# Fitting a nanobody to a KTSC domain

The surface covered here belongs to a KTSC domain-containing protein. At one side is a turn between two strands, crowded with acidic side chains. Next to it lie exposed strand residues, some polar and some hydrophobic, along with the start of a helix and a loop near the end of the chain. The binder is a nanobody of 125 residues, which meets this surface with its three CDR loops and part of its framework.

Target sequence: MQRQIVESTSIKSIGYDQEEEVLEVEFQSGGVYQYIGVPRDVYGGLLAARSKGRYFGEFVRLSYPYEKIR

Starting nanobody: EVQLVESGGGLVEAGGSLRLSCVASGLSLSNSNLAWFRQVPGQEREFVSHIGARRGRTYYADSVKGRFTISRDNAKNAMYLQMNELKPDDTAVYYCAARAYGAPAAGGGGGYSFWGQGTQVTVSS

The two are predicted to dock like this:
């Protein structure tokens, strides 16, 4: 999945597969995770957030199943 | 009115197999993200498996990888969970869940808007 680099202290890059509704997050610590079944409006909110780390913790981290892929 | 109805649960000895079914009405499963969850009384629901709406990409919890297979039959508007090599730890109520592709975030419910009533799976040692 292609990812875009973002400005964040915790998140390095973010990608989204619109057809599968999968959010892929690379953390500054090096881990890469796929969050499954993430609606497009949640992805849009993450990209638009002033604090992406805080948005992720509030709306994504505990709300969607995930798989670590690296 | 959207309804999801699970079936296929039951009592099975450890090492055995079961196939769960989830049949929908009021919602087309062919354009939905679909999942199975399970719950033991007194514990939170645990993710089991997911199949994507468009390309059918599958995901599994680590505890079931290699033993469980999720599938979809669009002609029957149904989803299945084939469960092999069952263990006592797999004992739970199994729920099917769905969210229409493109639907906005569900309030309070992660990635799925609709849930079945559950089917009991009991694995004896």
């Amino acid at each position: 999945m292609q990812r875009q680099i973002v400005e964040s202290t915790s998140i390095k890059s973010i990608g989204y597969d619109q057809e599968e509704e999968v959010l892929e997050v690379e953390f500054q610590s090096g881990g890469v995770y796929q969050y499954i079944g993430v609606p497009r409006d949640v992805y849009g909110g993450l990209l638009a957030a002033r604090s992406k780390g805080r948005y992720f913790g509030e709306f994504v981290r505990l709300s969607y199943p995930y798989e670590k892929i690296r | 009115e959207v309804q999801l109805v699970e079936s296929g649960g039951g009592l099975v000895e450890a090492g055995g197999s079961l196939r769960l079914s989830c049949v929908a009405s009021g919602l087309s499963l062919s354009n939905s993200n679909l999942a199975w969850f399970r719950q033991v009384p007194g514990q939170e629901r645990e993710f089991v498996s997911h199949i994507g709406a468009r390309r059918g990409r599958t995901y599994y919890a680590d505890s079931v990888k290699g033993r469980f297979t999720i599938s979809r039959d669009n002609a029957k508007n149904a989803m299945y969970l084939q469960m092999n090599e069952l263990k006592p730890d797999d004992t739970a109520v199994y729920y099917c869940a769905a969210r229409a592709y493109g639907a906005p975030a569900a309030g309070g419910g992660g990635g799925y808007s609709f849930w079945g009533q559950g089917t009991q799976v009991t694995v004896s040692s």

Every structure and every effect on binding described here is a computed estimate, presumably a reasonable one, and none has been measured. Residues are numbered sequentially along each chain, not by an antibody scheme. Each step makes one replacement in the template, meaning the best design so far, and is judged against it.

## CDR3 and CDR2 at the acidic turn

Step 1. Plainly put, is Y101S, in the binder's CDR3, predicted to help or harm binding?

Result: It harms, by a large margin. The binder's Y101 lies against the target's Q18, E19 and E21 and hydrogen-bonds to the backbone of Q18. Serine only grazes E19 and E21. It keeps a hydroxyl, but probably lacks both the reach to use it and the broad ring that covers the turn. The template keeps its tyrosine.

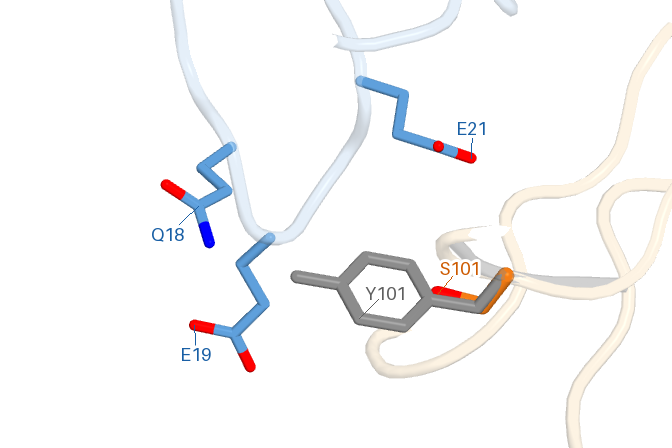
Y101S beside the target's Q18, E19 and E21, with the old side chain in gray, the new one in orange and target residues in blue. Each close-up shows one of several predicted models, with close polar atoms joined by dashes; the description keeps to bonds found in a majority of the models.

Step 2. How does the computed favourability of binding respond to G52K, in CDR2?

Result: It goes down sharply. Glycine hardly meets the target's E20, whereas lysine forms a salt bridge with it, hydrogen-bonds to its backbone and rests against both E20 and I36. The binder's H50, R57 and Y101 gain contacts too. However, its R54 leaves the target's E19, and its R55 loses salt bridges to D17 and E19. A long side chain here seems to displace its neighbours, at a cost the new contacts cannot repay. Glycine stays.

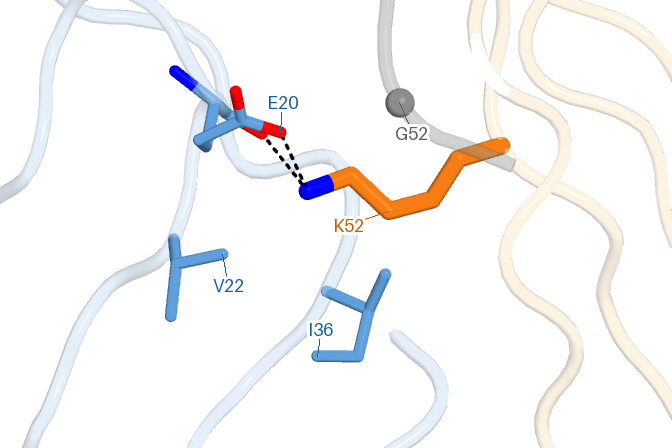
G52K with the target's E20, V22 and I36.

Step 3. What is the predicted effect of R57K, also in CDR2?

Result: Positive. Arginine and lysine both lie against the target's E20, and both bring positive charge to an acidic region. The slimmer lysine may fit more easily, but the contacts do not explain the gain. R57K enters the template.

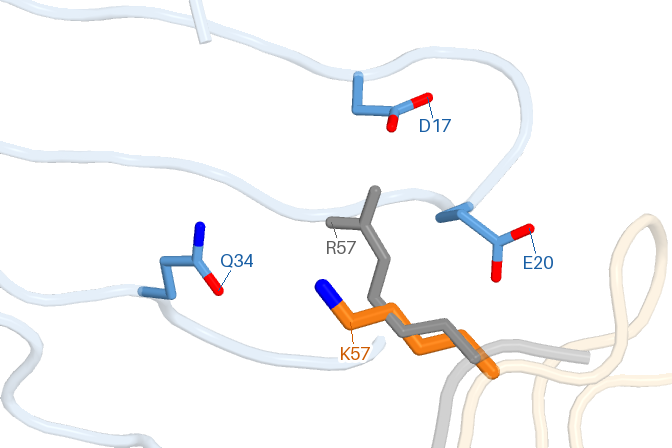
R57K with the target's D17, E20 and Q34.

Step 4. Should we expect Y101N, back in CDR3, to help binding or harm it?

Result: It harms, and greatly. Asparagine only brushes the target's Q18, E19 and E21, and tyrosine's hydrogen bond to the Q18 backbone is gone. The binder's R54 also loses a salt bridge with the target's E19, and its R55 no longer rests on that residue. Like serine, asparagine appears too small to stand in for the ring. The template is unchanged.

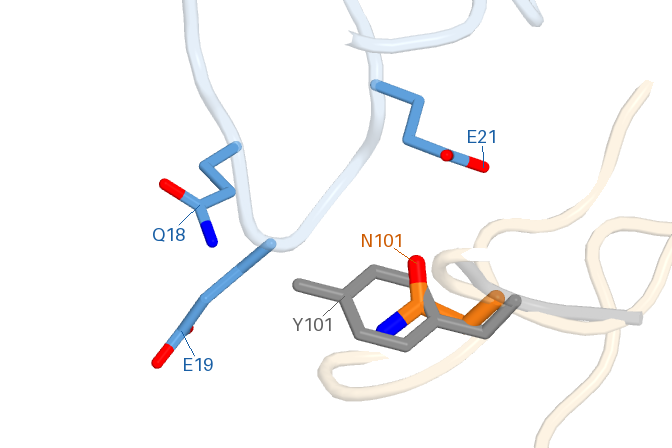
Y101N with the target's Q18, E19 and E21.

Step 5. What happens to the modelled favourability of binding with R55A, in CDR2?

Result: It goes down. In this template the binder's R55 forms salt bridges with the target's D17 and E20 and lies along E19 and E20. Alanine retains only the hydrogen bond from its own backbone to E20. The loop remains attached, but losing a long, positive side chain among these carboxylates is the likely cost. Arginine stays.

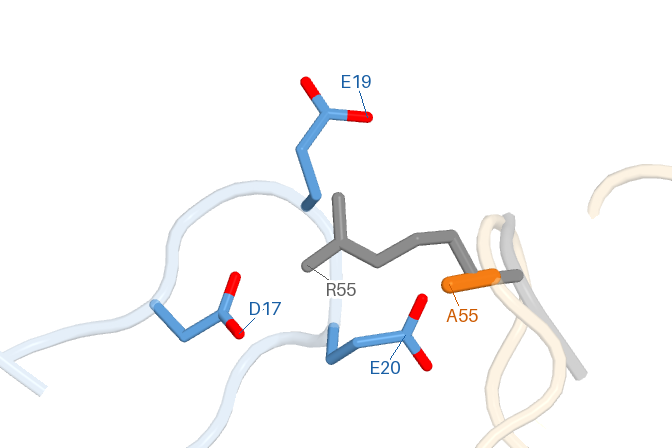
R55A with the target's D17, E19 and E20.

Step 6. What verdict describes the expected effect of R55N on binding?

Result: Negative. Asparagine keeps the backbone hydrogen bond to the target's E20, touches that residue and adds a hydrogen bond from its side chain. Being short and neutral, it cannot reproduce the salt bridges to D17 and E20. This suggests that polarity alone is not enough here, and R55 remains in the template.

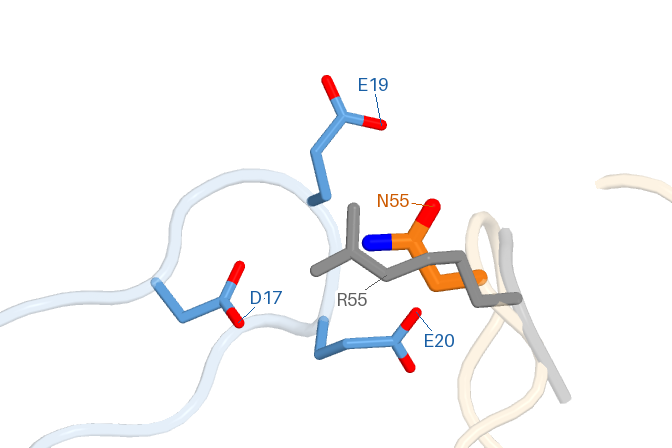
R55N with the target's D17, E19 and E20.

## CDR3 and CDR1 across the site

Step 7. Does G110W, further along CDR3, help or harm predicted binding?

Result: It helps. Glycine makes only glancing contact with the target's S63 and Y64, in the loop near the end of the chain. Tryptophan settles against both. Its large, flat ring probably buries surface that glycine leaves open, and no contact is lost elsewhere. G110W joins R57K in the template.

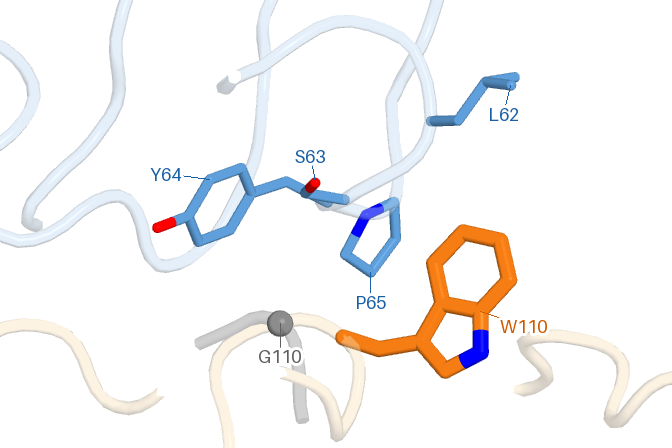
G110W with the target's L62, S63, Y64 and P65.

Step 8. Which way does the computed favourability of binding move with Y101E?

Result: It goes down steeply. The template's tyrosine hydrogen-bonds to the backbone of the target's Q18 and covers E19 and E21. With glutamate, the prediction finds no reliable way to place the binder, so there are no new contacts to read. Removing the ring while setting a negative charge beside two target glutamates is a plausible cause. The replacement is dropped.

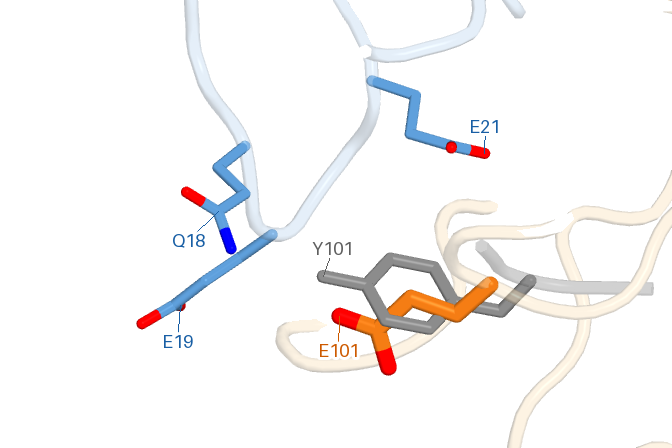
Y101E with the target's Q18, E19 and E21.

Step 9. How is N33L, in CDR1, predicted to affect binding?

Result: Positive. The binder's N33 hydrogen-bonds to the target's E21, and leucine trades that bond for nonpolar contact with the same residue. A glutamate has a short hydrocarbon stem that leucine can lean on. In the template, E21 also has polar partners in the binder's R99 and the backbone of G102, so the asparagine's bond may be dispensable. N33L is carried forward.

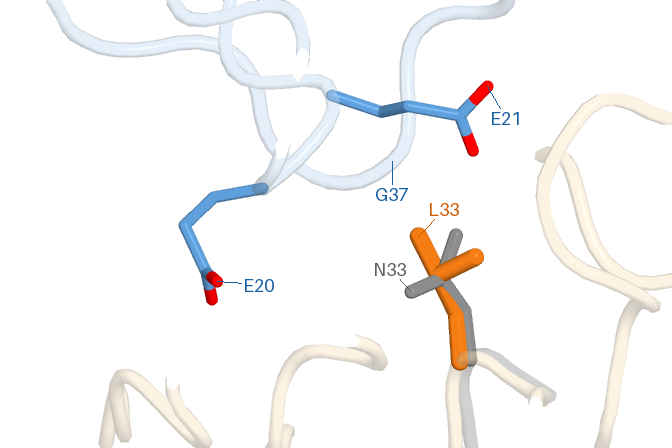
N33L with the target's E20, E21 and G37.

Step 10. With L33 and W110 now in the template, is Y101N expected to help or harm binding?

Result: It harms, again by a large margin. Asparagine hydrogen-bonds to the backbone of the target's E19, but gives up tyrosine's bond to Q18 and its cover over E19 and E21. The binder's R54 gains a backbone hydrogen bond to the target's E20, while its K57 loses hold of E20 and its F47 parts from the target's I36. The improvements elsewhere do not seem to make the ring any less necessary, and Y101 stays.

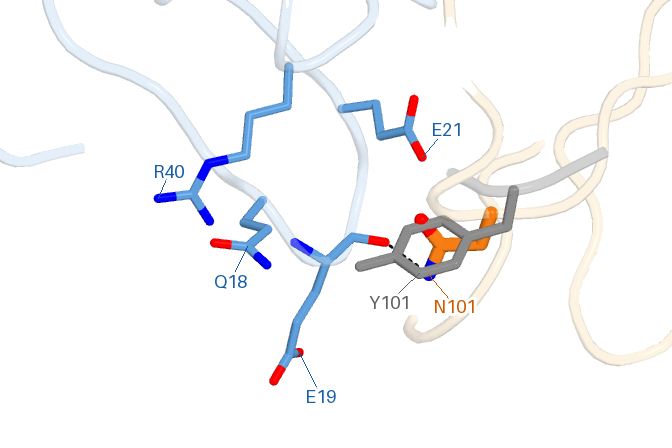
Y101N with the target's Q18, E19, E21 and R40.

## CDR2 around the target's E20

Step 11. How is the modelled favourability of binding affected by K57S?

Result: It goes down. Like lysine, serine touches the target's E20 and bonds to it through the backbone. It adds a side-chain hydrogen bond, and the backbones of the binder's R54 and G56 now bond to E20 as well. Yet the binder's F47 loses the target's I36, and its Y59 loses E67. The loop may be drawing toward E20 at the expense of the strands, and it also sheds a positive charge. Lysine is retained.

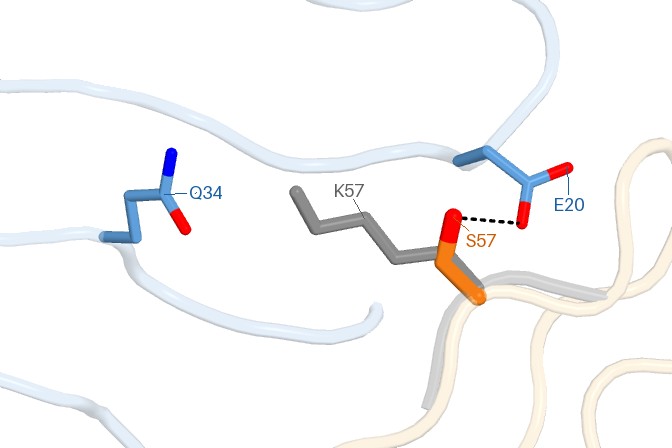
K57S with the target's E20 and Q34.

Step 12. What is the predicted effect of R55G on binding?

Result: Negative. Here arginine forms salt bridges with the target's D17 and E19 and rests on E20. Glycine keeps just the backbone hydrogen bond to E20, and the binder's neighbouring G56 gains one of its own. As with alanine and asparagine, the remaining bonds apparently cannot make up for the missing charge and reach. The template keeps R55.

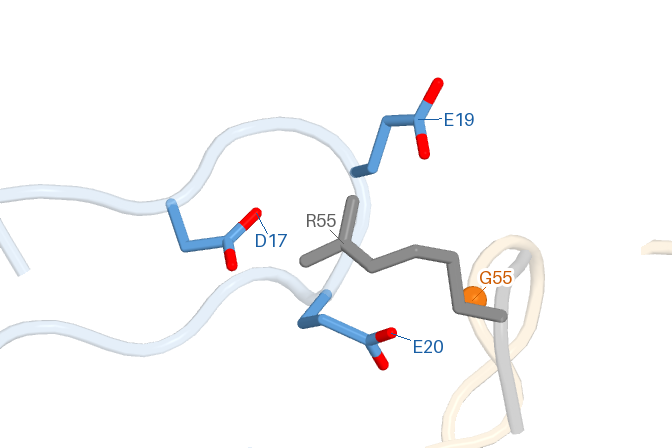
R55G with the target's D17, E19 and E20.

## CDR3 and CDR2 near the target's I36 and P65

Step 13. Put simply, does Y112F, in CDR3, help or harm computed binding?

Result: It harms, severely. The binder's Y112 only skims the target's I36 and P65, and phenylalanine has no lasting contact with the target. Elsewhere, the binder's F47 loses the target's I36 and its K57 loses E20. Such light direct contact does not explain so large a change from removing a hydroxyl. Perhaps the tyrosine helps hold the binder's own loop in shape. It stays in the template.

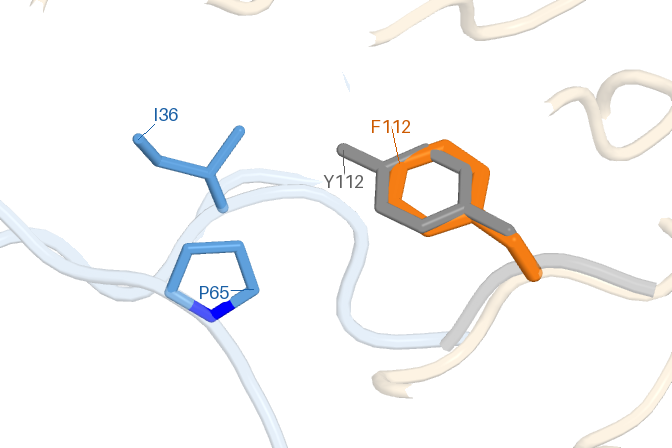
Y112F with the target's I36 and P65.

Step 14. What does G111D, next door in CDR3, do to the predicted favourability of binding?

Result: It goes down a long way. Glycine sits lightly by the target's G37, S63 and Y64. Aspartate presses against P39 and Y64 and hydrogen-bonds to Y64, while the binder's F47 loses the target's I36. Partly burying a charge may be costly, or the loop may need glycine's small size and flexibility. This one replacement cannot separate those causes, and it is not kept.

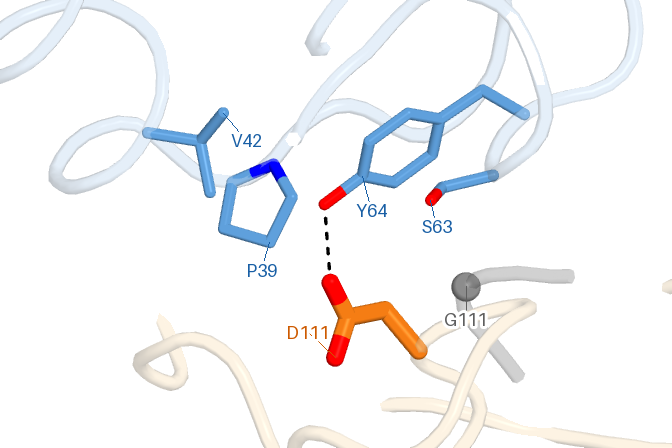
G111D with the target's P39, V42, S63 and Y64.

Step 15. In brief, what effect on binding is expected from Y112I?

Result: Strongly negative. Tyrosine's faint contact with the target's I36 and P65 gives way to a complex that cannot be modelled with any confidence. Isoleucine has neither the ring nor the hydroxyl. Together with the phenylalanine result, this suggests that hydrophobic bulk alone cannot do this tyrosine's job. The template is unchanged.

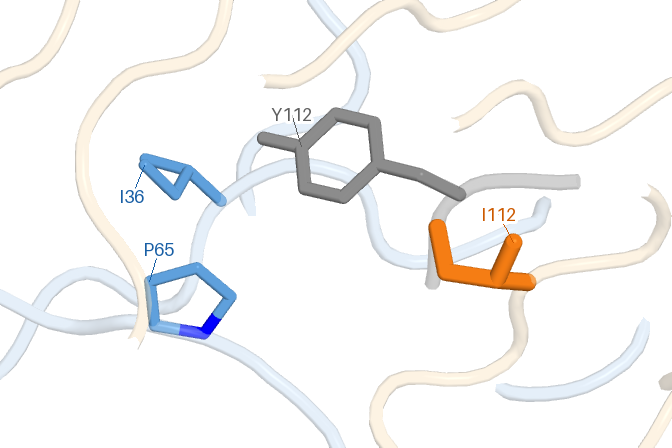
Y112I with the target's I36 and P65.

Step 16. Is Y59E, in CDR2, predicted to help the binder or harm it?

Result: It harms, and heavily. The binder's Y59 spreads across the target's V22, Q34, I36 and E67 and hydrogen-bonds to Q34. With glutamate, no trustworthy bound arrangement emerges. A carboxylate is probably a poor partner for the hydrophobic V22 and I36, and may be repelled by E67. Tyrosine stays.

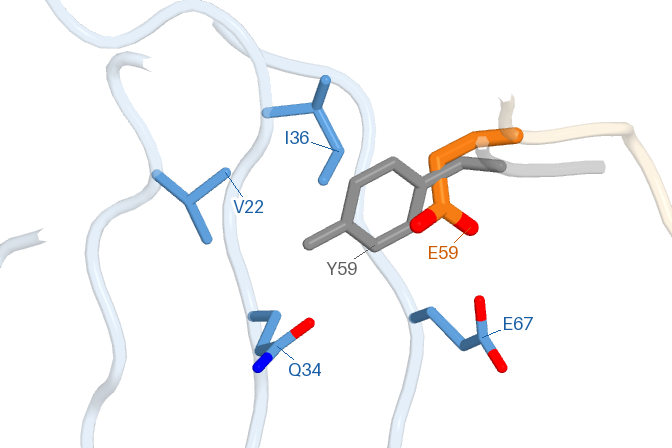
Y59E with the target's V22, Q34, I36 and E67.

## The whole interface

The best design carries N33L, R57K and G110W. It is predicted to bind far better than the starting nanobody, and its interface is modelled with confidence.

Final nanobody: EVQLVESGGGLVEAGGSLRLSCVASGLSLSNSLLAWFRQVPGQEREFVSHIGARRGKTYYADSVKGRFTISRDNAKNAMYLQMNELKPDDTAVYYCAARAYGAPAAGGGWGYSFWGQGTQVTVSS

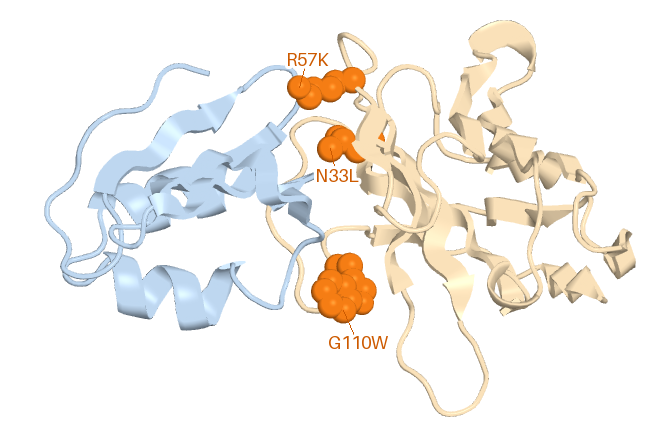
The whole final complex, with the target in pale blue, the binder in pale orange and the side chains that differ from the start as orange spheres.

## What this target wants from a binder

At the target's acidic turn, D17 to E21, the predictions favour long, positive side chains in particular places: arginine at binder position 55 for salt bridges, and lysine at 57 alongside E20. They also favour tyrosine at 101, which covers the turn and reaches the Q18 backbone, and leucine at 33 against the target's E21.

Over the strands and the target's S63 to P65 loop, they favour aromatic rings: tyrosine at binder position 59 and tryptophan at 110. Tyrosine is preferred at 112 as well, despite its slight contact. The binder's F47 and H50 against the target's I36, and its K65 and R99 paired with the target's E67 and E21, also contribute to the modelled interface, though no step tests them.

The predictions argue against acidic residues at binder positions 59, 101 and 111, against short side chains at 55, 57 and 101, and against giving up the glycines at 52 and 111, at least for the residues tried. A new hydrogen bond or salt bridge is not enough to recommend a replacement, since several that add one lose contacts elsewhere and are predicted to bind less well.